The target is an ABM domain-containing protein.

Target sequence: MFVVLYRWSLIHGAEESFVSAWQEVTKYFLDNFDSLGSRLHKGDDGIWYAYAQWKSAEQRNFAAENSPDLEDVFKQMRNATKERYSEIVLDIHSDLLKRGNLD

Starting minibinder: NLENDTPAEAARKRREINNILYLISLALRKAGIIPSDEEVEEIRAELRAMARARGLSVEYLDRQIDHLKGVFRAKREAAQ

A model of the two together, with the target as the first chain:
Amino acid sequence: MFVVLYRWSLIHGAEESFVSAWQEVTKYFLDNFDSLGSRLHKGDDGIWYAYAQWKSAEQRNFAAENSPDLEDVFKQMRNATKERYSEIVLDIHSDLLKRGNLD
Amino acid sequence: NLENDTPAEAARKRREINNILYLISLALRKAGIIPSDEEVEEIRAELRAMARARGLSVEYLDRQIDHLKGVFRAKREAAQ
């Protein structure tokens, strides 16, 4: 299991463009590369966070490096981004989330 | 029959292709091998035959291999 937290500050007024591109990338990884999914969050500190899961770091890296179909979408994300902070790799130490809304 | 695939079936088939390419790429990296352009074309021929036999998209496979070929070429150049 590879768990990662991505963090961005966005250019003012570019939030819809960022979210649209982020959704397209995330759906593409779910559909084409066995991503375990991701959730995008707007923090109350003004920073945007995405929690993502993959089977391994190697699978995440392969998908990110081998998605030519996403070239323009990645560019759209970059153009909406004021600053992309270093990713934080997480290790699930305990998991007590409720999953009752999956059906 | 690719033309009758639902979007979900098409996606599953693309995931199968990408999983195979991932496993090959991982094996090459673990062995310390960066394949030549001609070695990539040998791999492509084998995978095309497999793709046809399994009803997978040869067109999508070729697009992904074209990109991966460029990745390997860049790695060879960086290693010189």

All structures and outcomes here come from computational predictions assessed at the interface, not from measurements.

Round 1 tried p.Tyr22Phe in the binder's first helix, and it scored above the starting design. Both rings lay against target Glu58, Gln59 and Phe62, so the contacts don't explain the gain, though the site may prefer a ring without a polar hydroxyl. This became the running best.

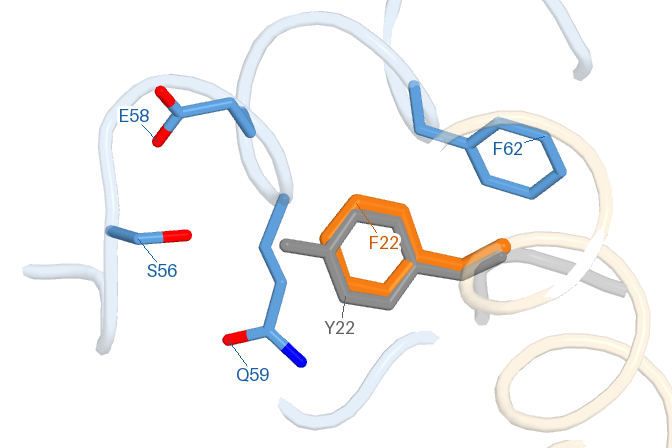
The p.Tyr22Phe swap, with the old side chain in gray, the new one in orange, and target Ser56, Glu58, Gln59 and Phe62 in blue. Throughout, dashed lines are the polar contacts of just the one model drawn; the text goes by what most predictions agree on, which may be fewer bonds.

In round 2, p.Asn19Arg was predicted to strengthen binding and was kept. This first-helix asparagine had hydrogen-bonded to target Asp34, whereas arginine rested against that aspartate and formed a salt bridge with it. Either the charge or simply the larger side chain may have helped.

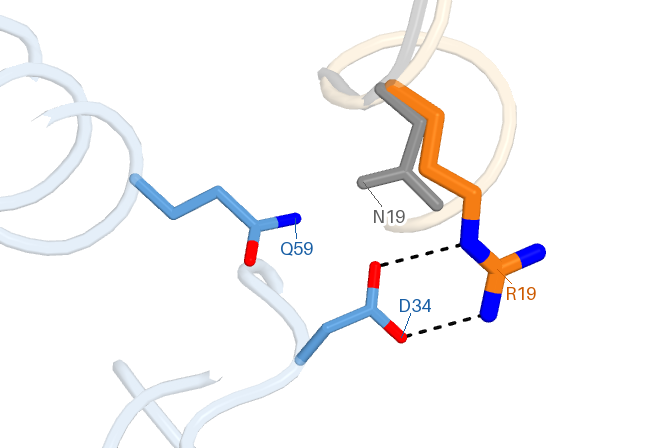
The p.Asn19Arg swap beside target Asp34 and Gln59.

Round 3 brought p.Lys30Glu, which was predicted to be tolerated and left the running best unchanged. Neither side chain made lasting contact with the target from this spot late in the first helix, probably why reversing the charge mattered little.

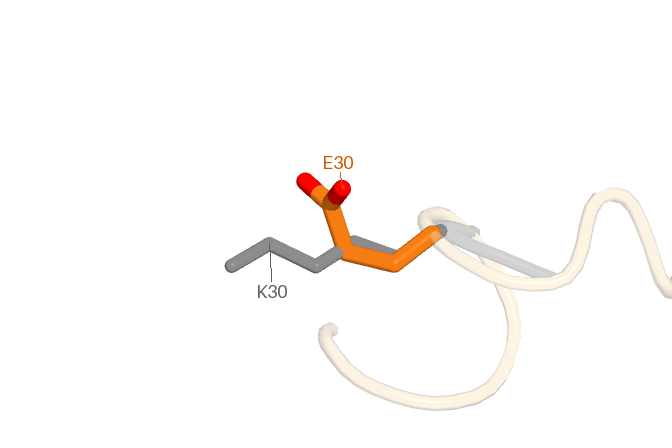
The p.Lys30Glu swap, with no target residue near enough to show.

The swap in round 4, p.Phe22Tyr, scored below the running best. Restoring the hydroxyl left the ring against the same target residues, Glu58, Gln59 and Phe62. The result mirrored round 1, and phenylalanine stayed.

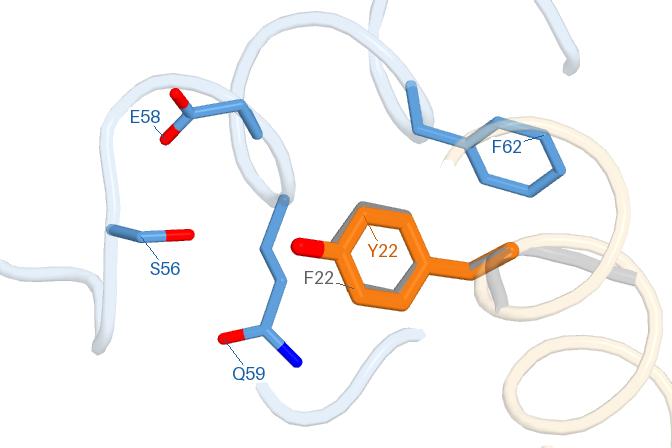
The p.Phe22Tyr swap among target Ser56, Glu58, Gln59 and Phe62.

Round 5 tested p.Leu26Lys, which left predicted binding about the same and was not adopted. Leucine had leaned on target Glu58 from the first helix, but lysine found no steady partner despite its complementary charge. Binder Arg19 also stopped packing against target Asp34, so both of these contacts seemed dispensable.

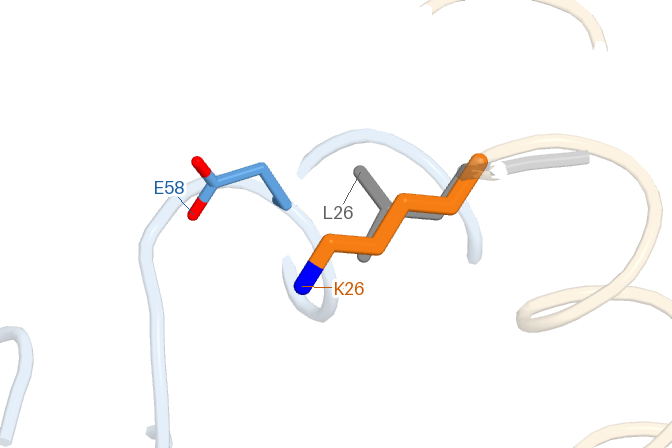
The p.Leu26Lys swap near target Glu58.

In round 6, p.Arg15Asn/p.Leu68Asn was predicted to be damaging and was dropped. Binder Arg15, in the first helix, had stretched along target Asp31, Asn32 and Asp34, hydrogen-bonding to the Asp31 backbone and forming a salt bridge with Asp34. The shorter, neutral asparagine managed only packing against Asn32 and a hydrogen bond to Asp34. In the third helix, position 68 largely withdrew from target Asn66, while binder Gln64 gained contact with target Pro68. Losing arginine from an acidic patch is a plausible cause, but the swaps were not tested separately.

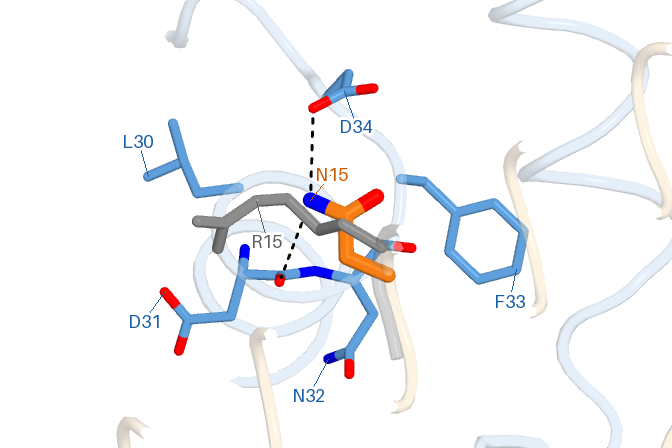
The p.Arg15Asn swap alongside target Leu30, Asp31, Asn32, Phe33 and Asp34.

Round 7 combined p.Arg14Val/p.Tyr60Phe and scored far below the running best. In the first helix, valine still touched target Asn32 but could not reproduce arginine's hydrogen bond to it. In the third, removing the tyrosine hydroxyl erased a hydrogen bond to target Tyr28 and left the ring without a regular partner. Either swap could have contributed, and neither was kept.

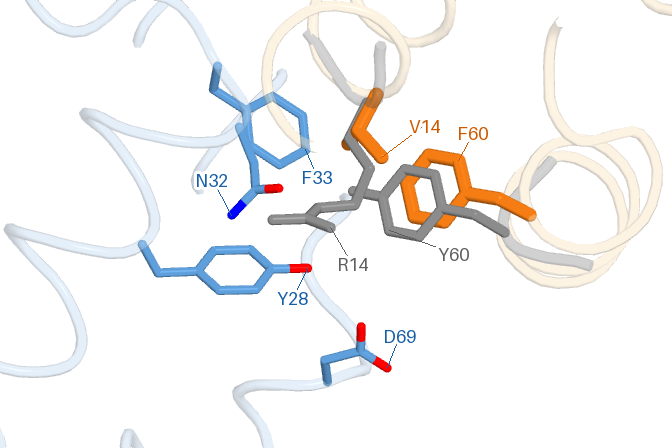
The p.Arg14Val/p.Tyr60Phe swaps with target Tyr28, Asn32, Phe33 and Asp69.

With p.Asn18Thr, round 8 came out level, and the running best stood. Like asparagine, threonine at this first-helix site hydrogen-bonded to the backbone of target Asn32 and sat against Phe33, suggesting that another small polar residue could do the job. Elsewhere, binder Tyr60 gained a hydrogen bond to target Asn32, while binder Leu26 and Leu68 lost their packing.

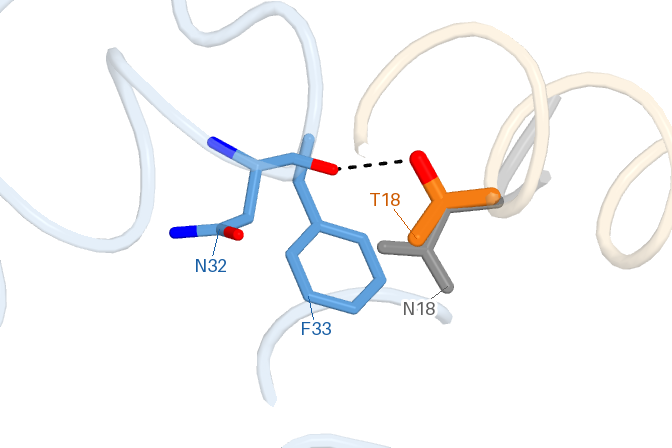
The p.Asn18Thr swap next to target Asn32 and Phe33.

Round 9 placed p.Tyr60His/p.Gln64Phe in the third helix, a pair predicted to be tolerated but not carried forward. Histidine lost the hydrogen bond to target Tyr28. Phenylalanine traded glutamine's hydrogen bond to the backbone of target Asn66 for packing against Phe33, Phe62 and Asn66. Binder His67 moved its hydrogen bond from the target's Glu65 backbone to Asn66, and binder Leu21 and Leu68 lost their packing. Gains and losses may have cancelled.

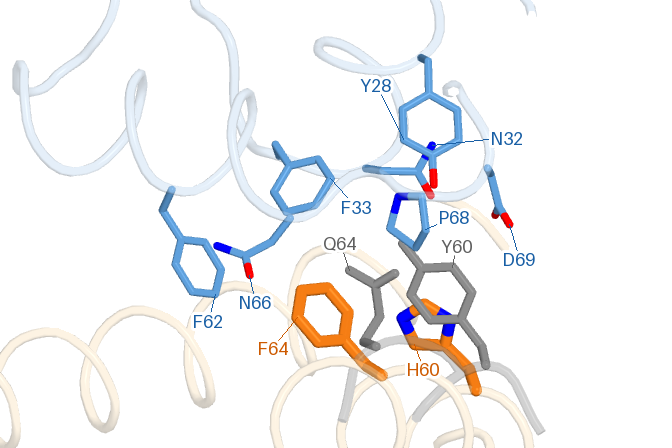
The p.Tyr60His/p.Gln64Phe swaps amid target residues including Tyr28, Phe33, Phe62 and Asn66.

In round 10, p.Gln64Arg/p.Val71Leu was predicted to bind better and became the running best. Both positions lie in the third helix. Arginine exchanged the hydrogen bond to the target's Asn66 backbone for a salt bridge with Asp69. Valine had only grazed target Asn66, while the longer leucine settled against Glu65. Meanwhile, binder Arg63 gave up its own bridge to Asp69, and binder Leu21 came away from target Phe62. Added reach may have helped, but neither swap can take the credit alone.

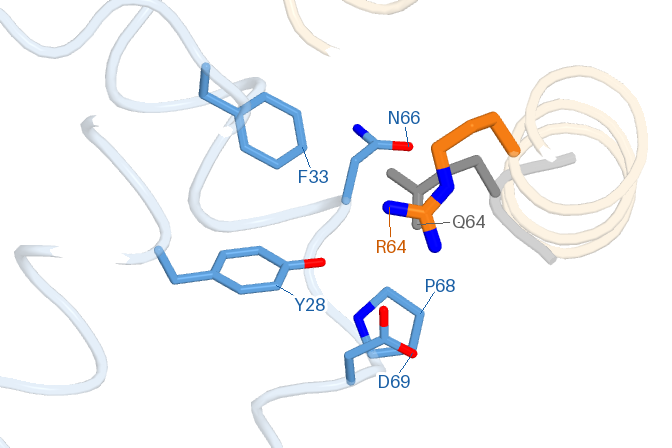
The p.Gln64Arg swap with target Tyr28, Phe33, Asn66, Pro68 and Asp69.

Round 11 introduced p.Arg14Thr, which was predicted to weaken binding greatly and was discarded. Threonine still hydrogen-bonded to target Asn32, but neighboring binder Arg15 lost its salt bridge to target Asp34, and binder Arg64 picked up contact with target Pro68. Together with round 7, this suggests that arginine's length or charge mattered at position 14, beyond the hydrogen bond itself.

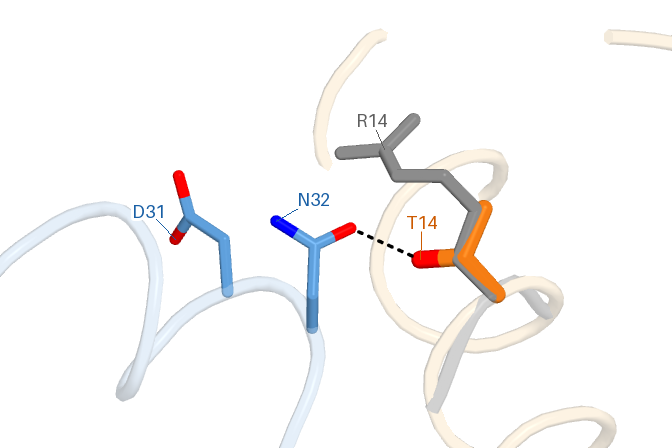
The p.Arg14Thr swap beside target Asp31 and Asn32.

For round 12, p.His67Ile scored on a par with the running best and was not retained. Isoleucine preserved the third helix's packing against target Asn66 and Pro68 but lost the hydrogen bond to the Glu65 backbone. Binder Arg19 also eased away from target Asp34. Covering this loop may matter more than hydrogen bonding here.

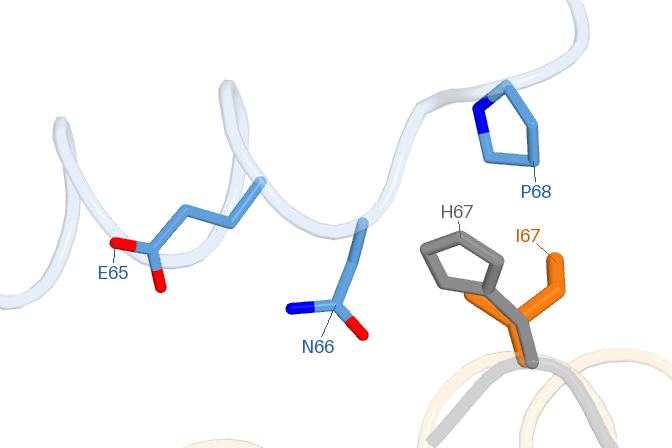
The p.His67Ile swap near target Glu65, Asn66 and Pro68.

Round 13 tried p.Tyr60His alone, and the design was predicted to bind worse, so tyrosine stayed. By now it only brushed target Asn32, and histidine made no consistent contact. Binder Arg64 shifted from its salt bridge with target Asp69 to packing against Phe33. These changes don't clearly explain the drop, but a swap tolerated in round 9 had proved costly in a different setting.

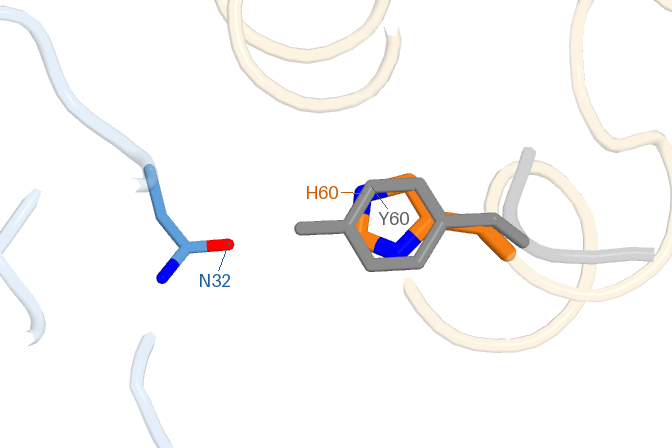
The p.Tyr60His swap near target Asn32.

In round 14, p.Arg19Tyr made little predicted difference, and arginine remained. Tyrosine gave up the packing and salt bridge with target Asp34, merely skimming that residue and Gln59. The gain in round 2 may therefore have owed more to size than to charge.

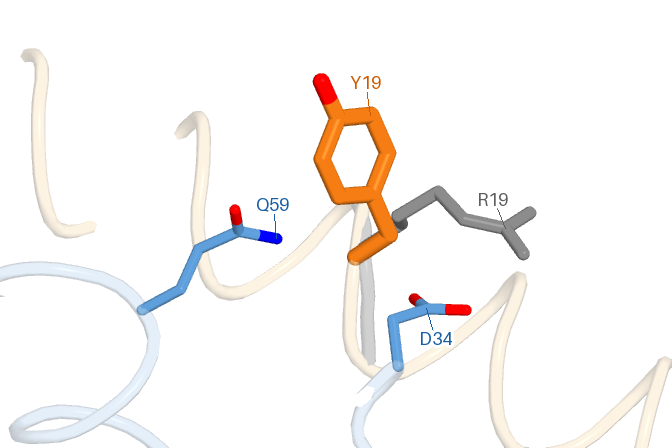
The p.Arg19Tyr swap with target Asp34 and Gln59.

Round 15's swap, p.Leu68Ile, was predicted to be neutral and was not taken up. Leucine had lightly touched target Phe62 and Asn66, while isoleucine fitted more closely against Phe62. That extra hydrophobic contact brought no evident benefit.

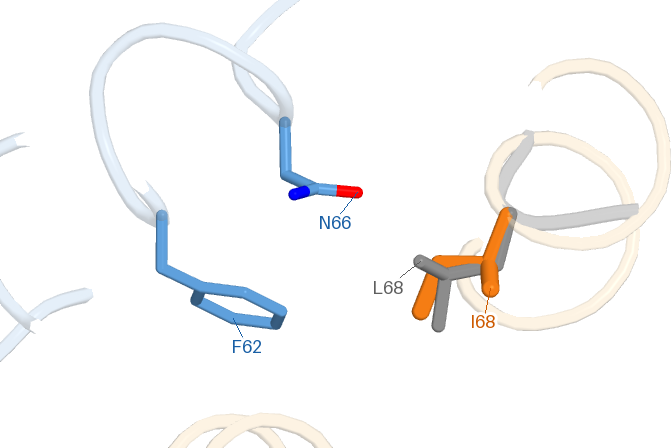
The p.Leu68Ile swap beside target Phe62 and Asn66.

In round 16, p.Asn18Ser scored about the same as the running best, which stood. Serine, like threonine before it, held on to the backbone of target Asn32 and touched Phe33. Binder Arg15 lost its hydrogen bond to the target's Asp31 backbone, and binder Arg64 left target Asp69 for Phe33, with no apparent net cost.

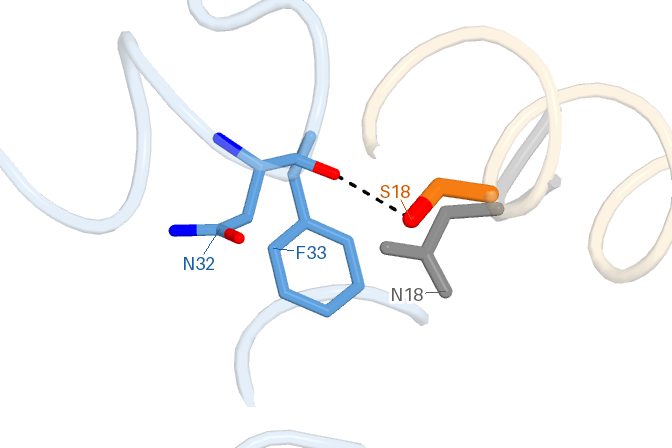
The p.Asn18Ser swap next to target Asn32 and Phe33.

Round 17 tested p.Arg64Ala/p.Asp66Ser, which was predicted to be tolerated and was not adopted. Alanine lost the salt bridge to target Asp69, but binder Arg63 took it over, perhaps compensating. Binder position 66, also in the third helix, had no persistent target contact before or after.

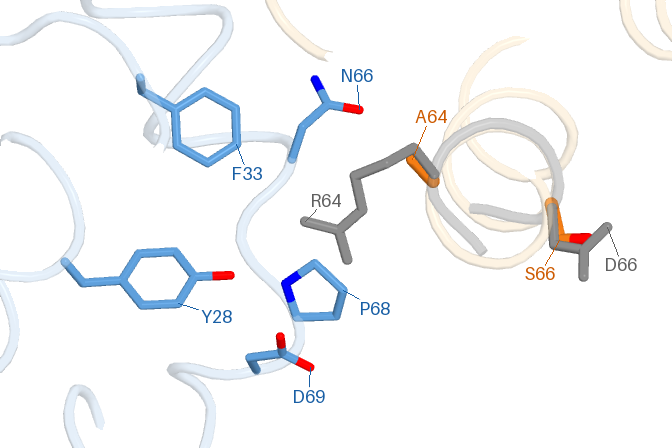
The p.Arg64Ala/p.Asp66Ser swaps with target Tyr28, Phe33, Asn66, Pro68 and Asp69.

The overall best was the design from round 10, carrying p.Asn19Arg/p.Tyr22Phe/p.Gln64Arg/p.Val71Leu. It scored far above the start, and its interface was predicted with confidence.

Final minibinder: NLENDTPAEAARKRREINRILFLISLALRKAGIIPSDEEVEEIRAELRAMARARGLSVEYLDRRIDHLKGLFRAKREAAQ

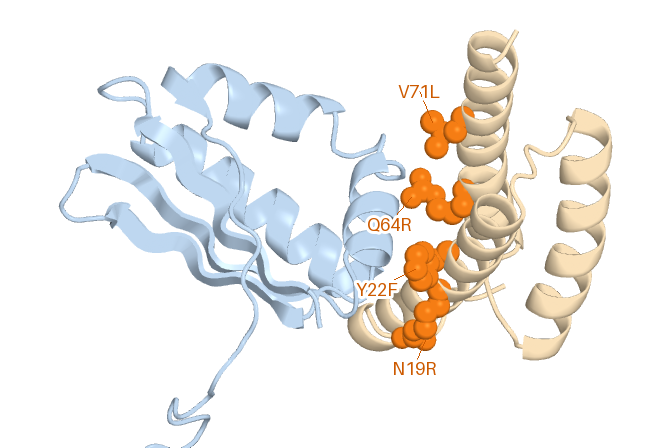
The final complex, with the target in pale blue, the binder in pale orange, and side chains that differ from the start as orange spheres.

Against this target, the predictions favor a first helix that presents long, positive side chains to the acidic stretch from Asp31 to Asp34. The case is strongest for arginine at binder position 14, and likely but less certain at 15. Position 18 suits a small polar residue that can hydrogen-bond to the target backbone, and 19 a large one, either arginine or tyrosine. At 22, phenylalanine is preferred against target Glu58, Gln59 and Phe62.

On the binder's third helix, the predictions favor tyrosine at 60 and the pairing of Arg64 with Leu71, facing target Asp69 and Glu65, although Arg64 appears replaceable with Arg63 next door. Position 67 accepts histidine or isoleucine against target Asn66 and Pro68. The changes to avoid are a short side chain at 14, tyrosine at 22, histidine alone at 60, and asparagines at 15 and 68 together.